Substitutions in a nanobody directed at a ferritin-like protein

The target is a ferritin-like domain-containing protein from Nocardioidaceae.

Target sequence: MTPLQALQRTLAGEHAAVYVYGVLGGRVSLSREPELAGLLSTAYVVHRGRRDQLTAMVRAKGGDPVAAEVSYELPNAATTQAQLRSAALVTERRCSATYADMAGSTSRADRRWAVDALTDTAVRELGFGGRPDAYPGVAEL

Starting nanobody, numbered sequentially along the chain: QVQLVESGGGLVQAEGSLRLSCLVSGDIPFVIWMGWYRQAPGKQREFVARIYALDIAIYADSVRGRFTISKDNSKKTLYLQMGSLQPEDTAVYYCRLRRYTSYWGQGTQVTVSS

A model of the two together, with the target as the first chain:
Amino acid sequence: MTPLQALQRTLAGEHAAVYVYGVLGGRVSLSREPELAGLLSTAYVVHRGRRDQLTAMVRAKGGDPVAAEVSYELPNAATTQAQLRSAALVTERRCSATYADMAGSTSRADRRWAVDALTDTAVRELGFGGRPDAYPGVAEL
Amino acid sequence: QVQLVESGGGLVQAEGSLRLSCLVSGDIPFVIWMGWYRQAPGKQREFVARIYALDIAIYADSVRGRFTISKDNSKKTLYLQMGSLQPEDTAVYYCRLRRYTSYWGQGTQVTVSS
Repeated sequence: MTPLQALQRTLAGEHAAVYVYGVLGGRVSLSREPELAGLLSTAYVVHRGRRDQLTAMVRAKGGDPVAAEVSYELPNAATTQAQLRSAALVTERRCSATYADMAGSTSRADRRWAVDALTDTAVRELGFGGRPDAYPGVAEL
Repeated sequence: QVQLVESGGGLVQAEGSLRLSCLVSGDIPFVIWMGWYRQAPGKQREFVARIYALDIAIYADSVRGRFTISKDNSKKTLYLQMGSLQPEDTAVYYCRLRRYTSYWGQGTQVTVSS
């Protein structure tokens, strides 16, 4: 996979993530699940930022950034608060795989970008995984 | 890298108000949330307030309704507006920024006299 192809696949992944987080954010109960609402809102803003960065990176390589689809299939029905958390976790895992592929297909600043995104996504997976407070710092995500 | 500097602490009378500021310098990508913690003498550091993107805020029960966390992205500053202060609010207040690791400020002293 060429570096430009890797950037385009990653950008396509961000379009899907932005769509999913937009839906999840609209369904979360702030009163019942305030921490989940916080994690979802931050993830939404982060993925919008990554989409914009990748758009600029594609253009810098002379490419035409891939457009978002009109809609995307959600990872689950996303009707309960537990399903919202699970859908966010699946979304982050899919993004993690995409960032790993990008890191393997790019170098220098592009690879650094992918490695940074991998690190952040690993932390988000912990927050959405609902892990017990067995380790310091996890409960504060 | 990222540096956090708190200000606005001081001595205030009970029922008074105080506004803490935390200036964030450096590059700040991928912030999960920012927050305030406090530590009174002889006690463990405790959570006060946390703010996520799109102004989703969470408060400790002991400060809910009295304190307001906010941020100004253009000034790269986190705020804690503290109202109806009581002697029990006396502590060193710390700013915290959470990424994949946490960054902490040096703290600012708040002293509430009766």

All structures and effects on binding described here are computed, not measured.

(1) The first candidate combines I32W and I56S. In the binder, Ile32 of CDR1 hydrogen-bonds through its backbone to target Thr42, while Ile56 of CDR2 rests against target Leu30, Ala37 and Gly38. The candidate is predicted to bind far worse. No reliable binding mode emerges, and the two effects cannot be separated.

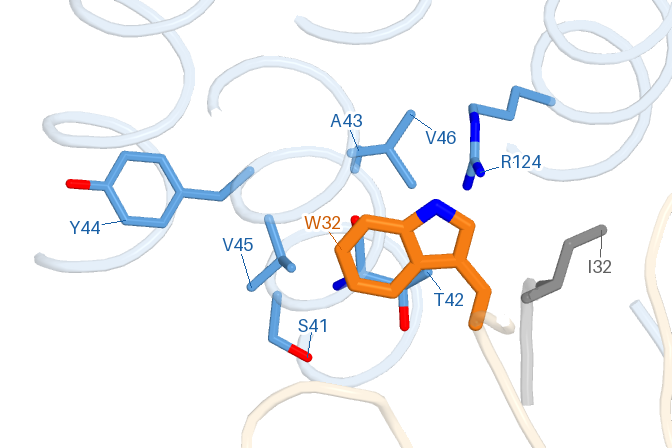
I32W on the parent pose near target Thr42, Val46 and Arg124, with the old side chain gray, the new orange and target residues blue. These views use one predicted model apiece and draw its polar contacts as dashes; the text goes by what most predictions agree on, which may be fewer bonds.

(2) A53S alters a CDR2 alanine that lies against target Thr42 and Val45 and makes backbone hydrogen bonds to Ser41 and Thr42. R96Y replaces the CDR3 arginine paired with target Glu140. Predicted binding is greatly reduced. The new contacts are uncertain, but tyrosine cannot form the salt bridge, a plausible cost.

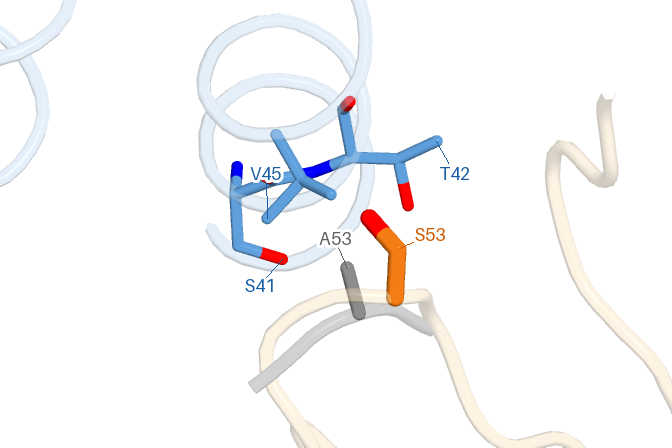
A53S on the parent pose, with target Ser41, Thr42 and Val45.

(3) In CDR3, R98K and Y100F change residues touching target Leu141 and Val123, respectively. The modelled interaction gets weaker. Phe100 meets target Thr119 and Val123, but Lys98 finds no stable partner. The binder also shifts and its Trp33 loses a hydrogen bond to the target Glu140 backbone, suggesting that even conservative substitutions can disturb contacts elsewhere.

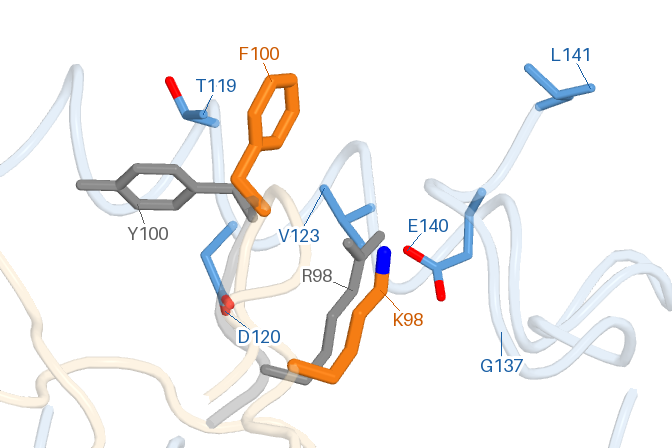
R98K and Y100F, with target Thr119, Val123, Glu140 and Leu141.

(4) R50I, Y52N and Y100W come together. Binder Arg50 forms a salt bridge with target Glu35, and Tyr100 touches target Val123. Binder Tyr52 covers target Gly38 and Leu39 and hydrogen-bonds to the Leu141 backbone. The combination is predicted to weaken binding sharply. It yields no dependable complex, perhaps because CDR2 gives up both a charge and an aromatic ring.

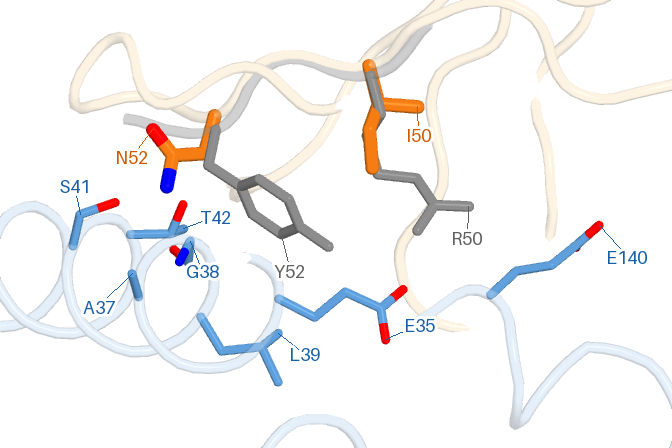
R50I and Y52N on the parent pose, with target Glu35, Gly38 and Leu39.

(5) F30Y adds a hydroxyl to the CDR1 ring beside target Asp116 and Asp120, and L54D replaces a CDR2 leucine contacting target Ser41 and Val45. Predicted binding falls steeply. The geometry is unresolved, although placing a carboxylate against nonpolar valine could be unfavorable.

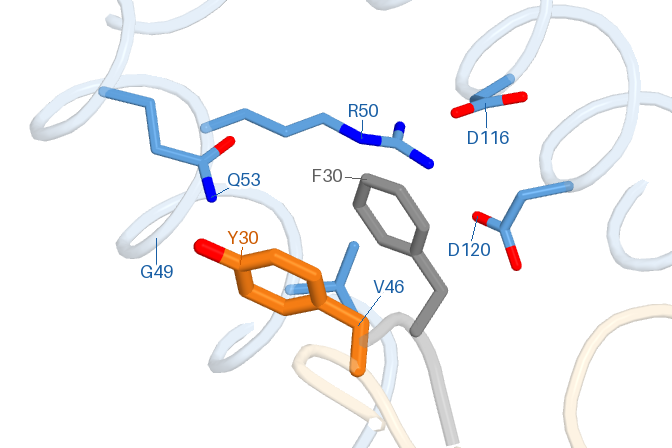
F30Y on the parent pose, with target Val46, Asp116 and Asp120.

(6) V31S changes a CDR1 valine that grazes target Thr42, while R50K changes the partner of target Glu35. The modelled interaction becomes much weaker, with no clear binding mode. Lysine retains the positive charge, so either arginine's shape or the binder's valine may matter.

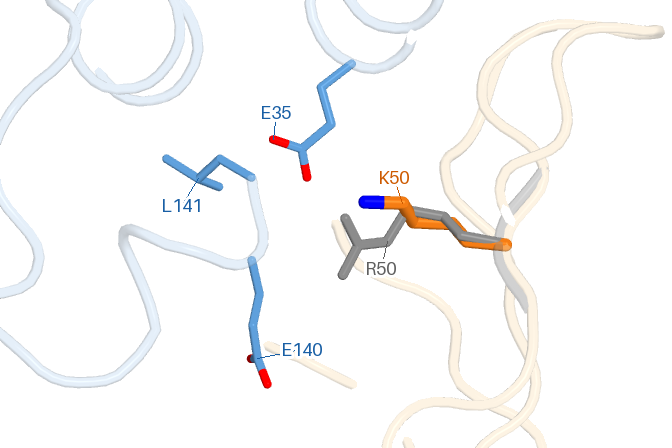
R50K on the parent pose, with target Glu35, Glu140 and Leu141.

(7) Y52W enlarges the ring over target Gly38 and Leu39, and L54T shortens the side chain against target Ser41 and Val45. This pair is predicted to diminish binding greatly. Its contacts cannot be assigned, but tryptophan lacks tyrosine's hydroxyl and may crowd the helix, while threonine offers less nonpolar surface.

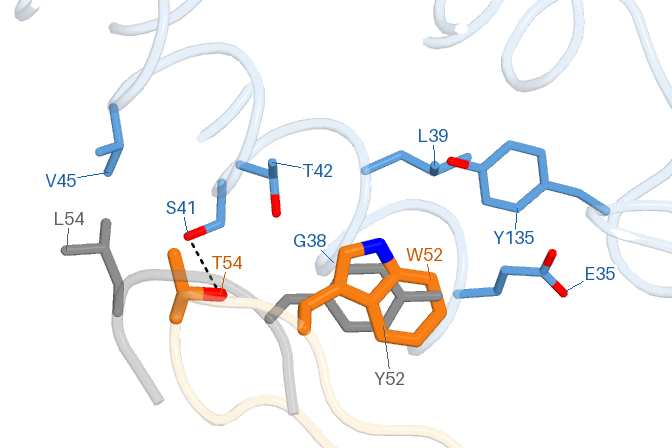
Y52W and L54T, with target Gly38, Leu39, Ser41 and Val45.

(8) F30Y returns with T101L. Binder Phe30 lies against target Asp116 and Asp120, whereas Thr101 in CDR3 has no lasting contact. Predicted binding is improved, and both substitutions enter the parent sequence. Tyr30 keeps both aspartate contacts and adds target Val46 and Arg50, while Leu101 only brushes target Pro136. The tyrosine's broader packing may explain the gain, though neither substitution is tested alone.

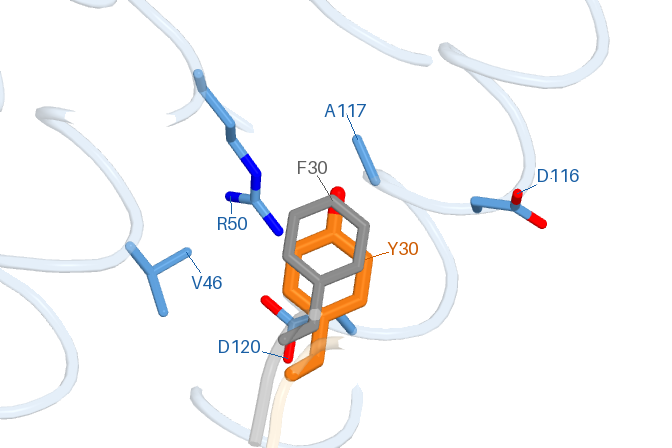
F30Y, with target Val46, Arg50, Asp116 and Asp120.

(9) Y52S removes the ring covering target Gly38 and Leu39, and I56Y introduces one where isoleucine meets target Leu30, Ala37 and Gly38. The candidate is predicted to bind much worse than the parent sequence. No trustworthy complex results; a ring at binder position 56 apparently cannot stand in for one at 52.

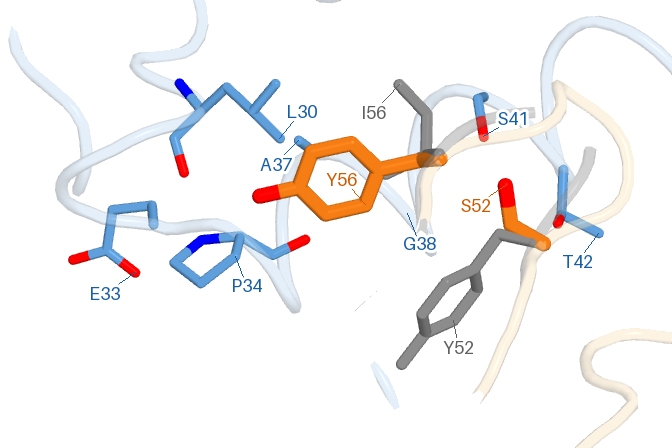
Y52S and I56Y on the parent pose, with target Leu30, Ala37 and Gly38.

(10) I32W and I56S are now joined by Y100N. The outgoing residues contact target Thr42, the patch around Ala37, and Val123, respectively. Predicted binding is severely reduced. The binder cannot be placed reliably, possibly because two loops lose nonpolar surface at once.

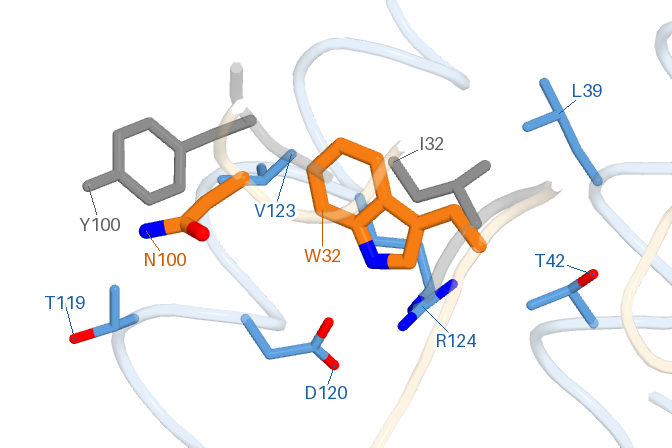
I32W and Y100N on the parent pose, with target Thr42, Asp120 and Val123.

(11) I32W is paired with A57L. Binder Ile32 offers its backbone hydrogen bond to target Thr42, and Ala57 in CDR2 has no regular partner. The modelled interaction gets stronger, and both substitutions are carried forward. Trp32 retains that bond, adds one to target Asp120, and packs against Thr42, Asp120, Val123, Arg124 and Leu141. Binder Tyr30 leaves the aspartates to hydrogen-bond with target Gln53 and the Gly49 backbone, while Tyr52 loses target Leu39.

Since Leu57 makes no persistent contact, the large indole filling space between target helices is the likelier cause. The earlier losses with I32W therefore seem to depend on the accompanying substitutions.

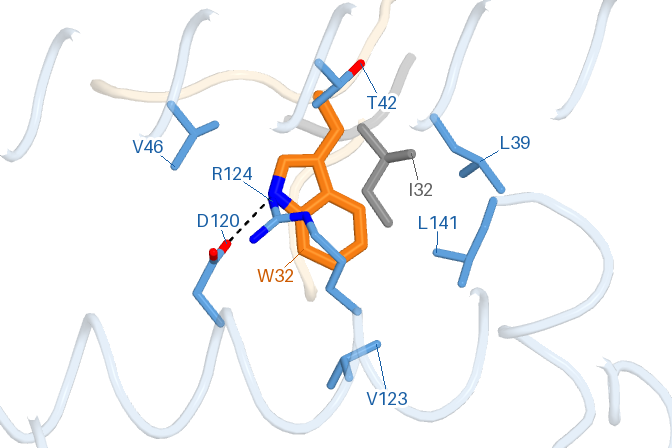
I32W, with target Thr42, Asp120, Val123, Arg124 and Leu141.

(12) L54A, R98G and Y100N shorten three binder side chains. Leu54 touches target Ser41 and Val45, and Arg98 now hydrogen-bonds to the target Gly137 backbone. Tyr100 bonds to target Asp116 and lies along Thr119, Asp120 and Val123. The set is predicted to weaken binding drastically. No convincing arrangement remains, plausibly because so much packing and hydrogen bonding is removed together.

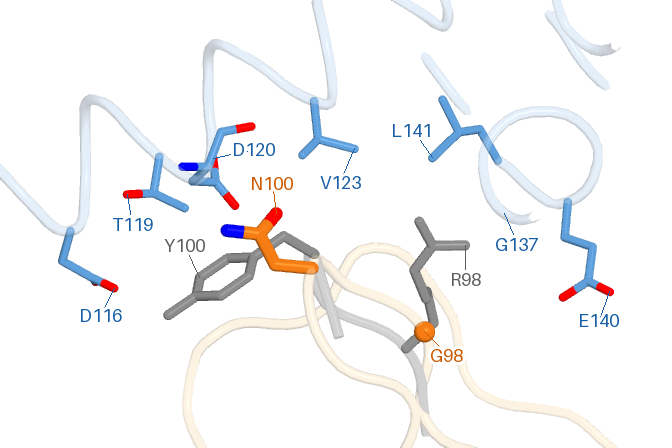
R98G and Y100N on the parent pose, with target Asp116, Val123 and Gly137.

(13) P29S changes a CDR1 proline without a stable target contact, and I56S again replaces the isoleucine against target Leu30, Ala37 and Gly38. Predicted binding is essentially unchanged, and the parent sequence is retained. Ser56 touches target Ala37 and hydrogen-bonds to the Pro34 backbone. As the binder shifts, Tyr30 trades its hydrogen bonds for one to target Asp52, and Trp32 takes over its contact with target Val46. These gains may offset the lost packing.

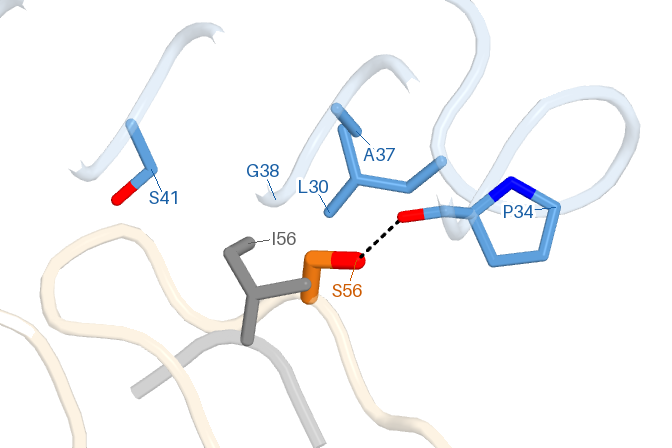
I56S, with target Leu30, Pro34, Ala37 and Gly38.

(14) I56S, at the same target patch, is next combined with S102G, at a CDR3 position lacking a steady partner. The modelled interaction gets far weaker, leaving no well-defined complex. Contacts do not explain the contrast with the previous candidate, although glycine might loosen CDR3.

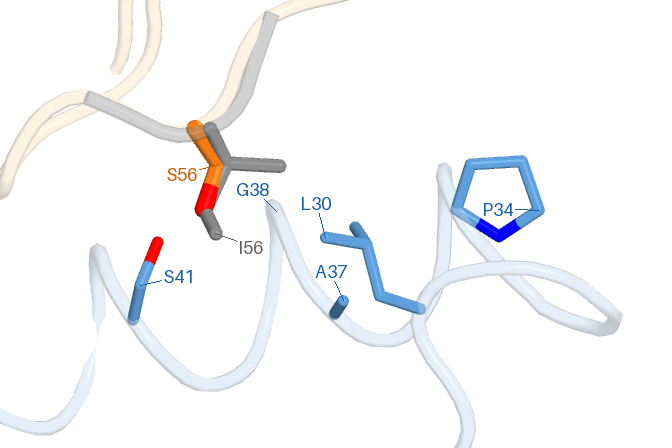
I56S on the parent pose, with target Leu30, Pro34 and Ala37.

(15) The next candidate carries R50K, R96H and Y100R. Binder Arg50 now only skims target Glu140 and Leu141, Arg96 pairs with Glu140, and Tyr100 engages target Asp116, Thr119, Asp120 and Val123. It is predicted to bind far worse. Its placement is uncertain, but histidine, shorter and mostly neutral, probably cannot maintain the salt bridge.

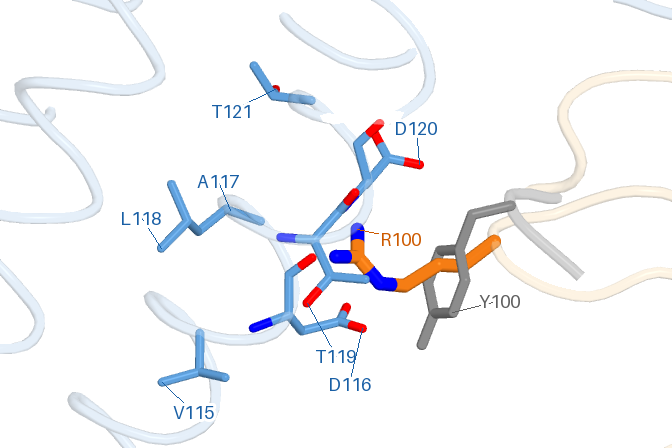
Y100R on the parent pose, with target Asp116, Thr119 and Asp120.

(16) P29S, D55G and I56V are combined. Neither binder Pro29 nor Asp55 holds a target contact, while Ile56 meets target Leu30, Ala37 and Gly38. The substitutions are predicted to boost binding, and all three join the parent sequence. Val56 sits against target Pro34 and Ala37, with Ser29 and Gly55 still unengaged. Binder Trp33 gains a hydrogen bond to the target Leu141 backbone, Tyr30 switches its bonding to target Asp52, and Trp32 takes over target Val46. The smaller valine and flexible glycine may help CDR2 settle, but their contributions are not isolated.

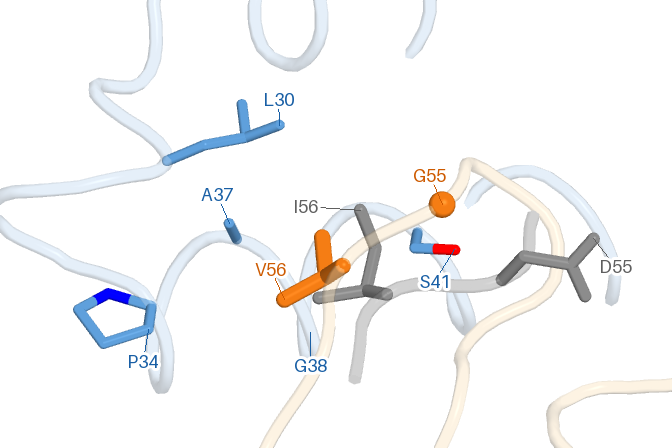
D55G and I56V, with target Leu30, Pro34, Ala37 and Gly38.

(17) Y30D replaces the ring that lies on target Gly49 and hydrogen-bonds to Asp52, and Y100V replaces the ring against target Asp116. Predicted binding is greatly reduced. Asp30 scarcely reaches target Val45, Val100 has no lasting partner, and binder Trp32 and Tyr52 both lose their hold on target Leu141. Lost aromatic packing is a likely cause, perhaps compounded by repulsion from target Asp52.

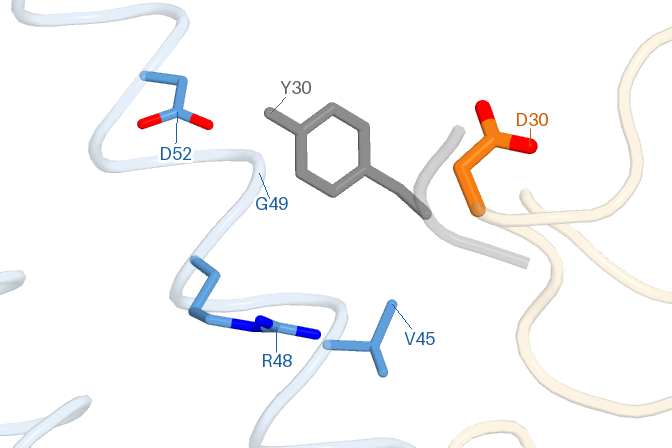
Y30D, with target Val45, Gly49 and Asp52.

Candidate 16 is the best design overall and is predicted to bind far better than the starting nanobody, with a confidently modelled interface. It carries P29S, F30Y, I32W, D55G, I56V, A57L and T101L.

Final sequence: QVQLVESGGGLVQAEGSLRLSCLVSGDISYVWWMGWYRQAPGKQREFVARIYALGVLIYADSVRGRFTISKDNSKKTLYLQMGSLQPEDTAVYYCRLRRYLSYWGQGTQVTVSS

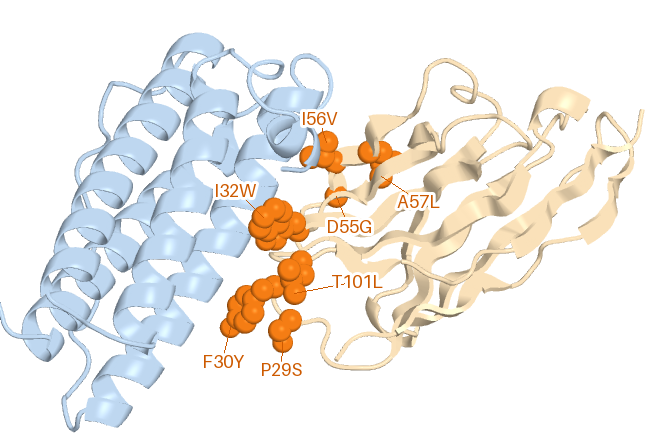
The final complex, with the target pale blue, the binder pale orange and side chains differing from the start as orange spheres.

For this target, the predictions favor an aromatic CDR1: Tyr30 against target Gly49 and Asp52, Trp32 against target Thr42, Val46 and Leu141, and Trp33 bonding to the backbone of the target's terminal Glu140 and Leu141. Binder Arg50, Tyr52 and Arg98 also hydrogen-bond to the backbone of this tail, and Arg96 supplies the salt bridge to Glu140. Along the target helix from Pro34 to Ser41, the models favor the binder's Tyr52 ring and aliphatic side chains at positions 54, 56 and 58, while Tyr100 rests on target Asp116.

The predictions argue against replacing binder Arg50, Arg96, Arg98, Tyr52 or Tyr100, making position 54 small or polar, or placing aspartate at position 30. Serine at 56 is tolerated in only one combination. Because every candidate carries several substitutions, these preferences are inferences from combinations.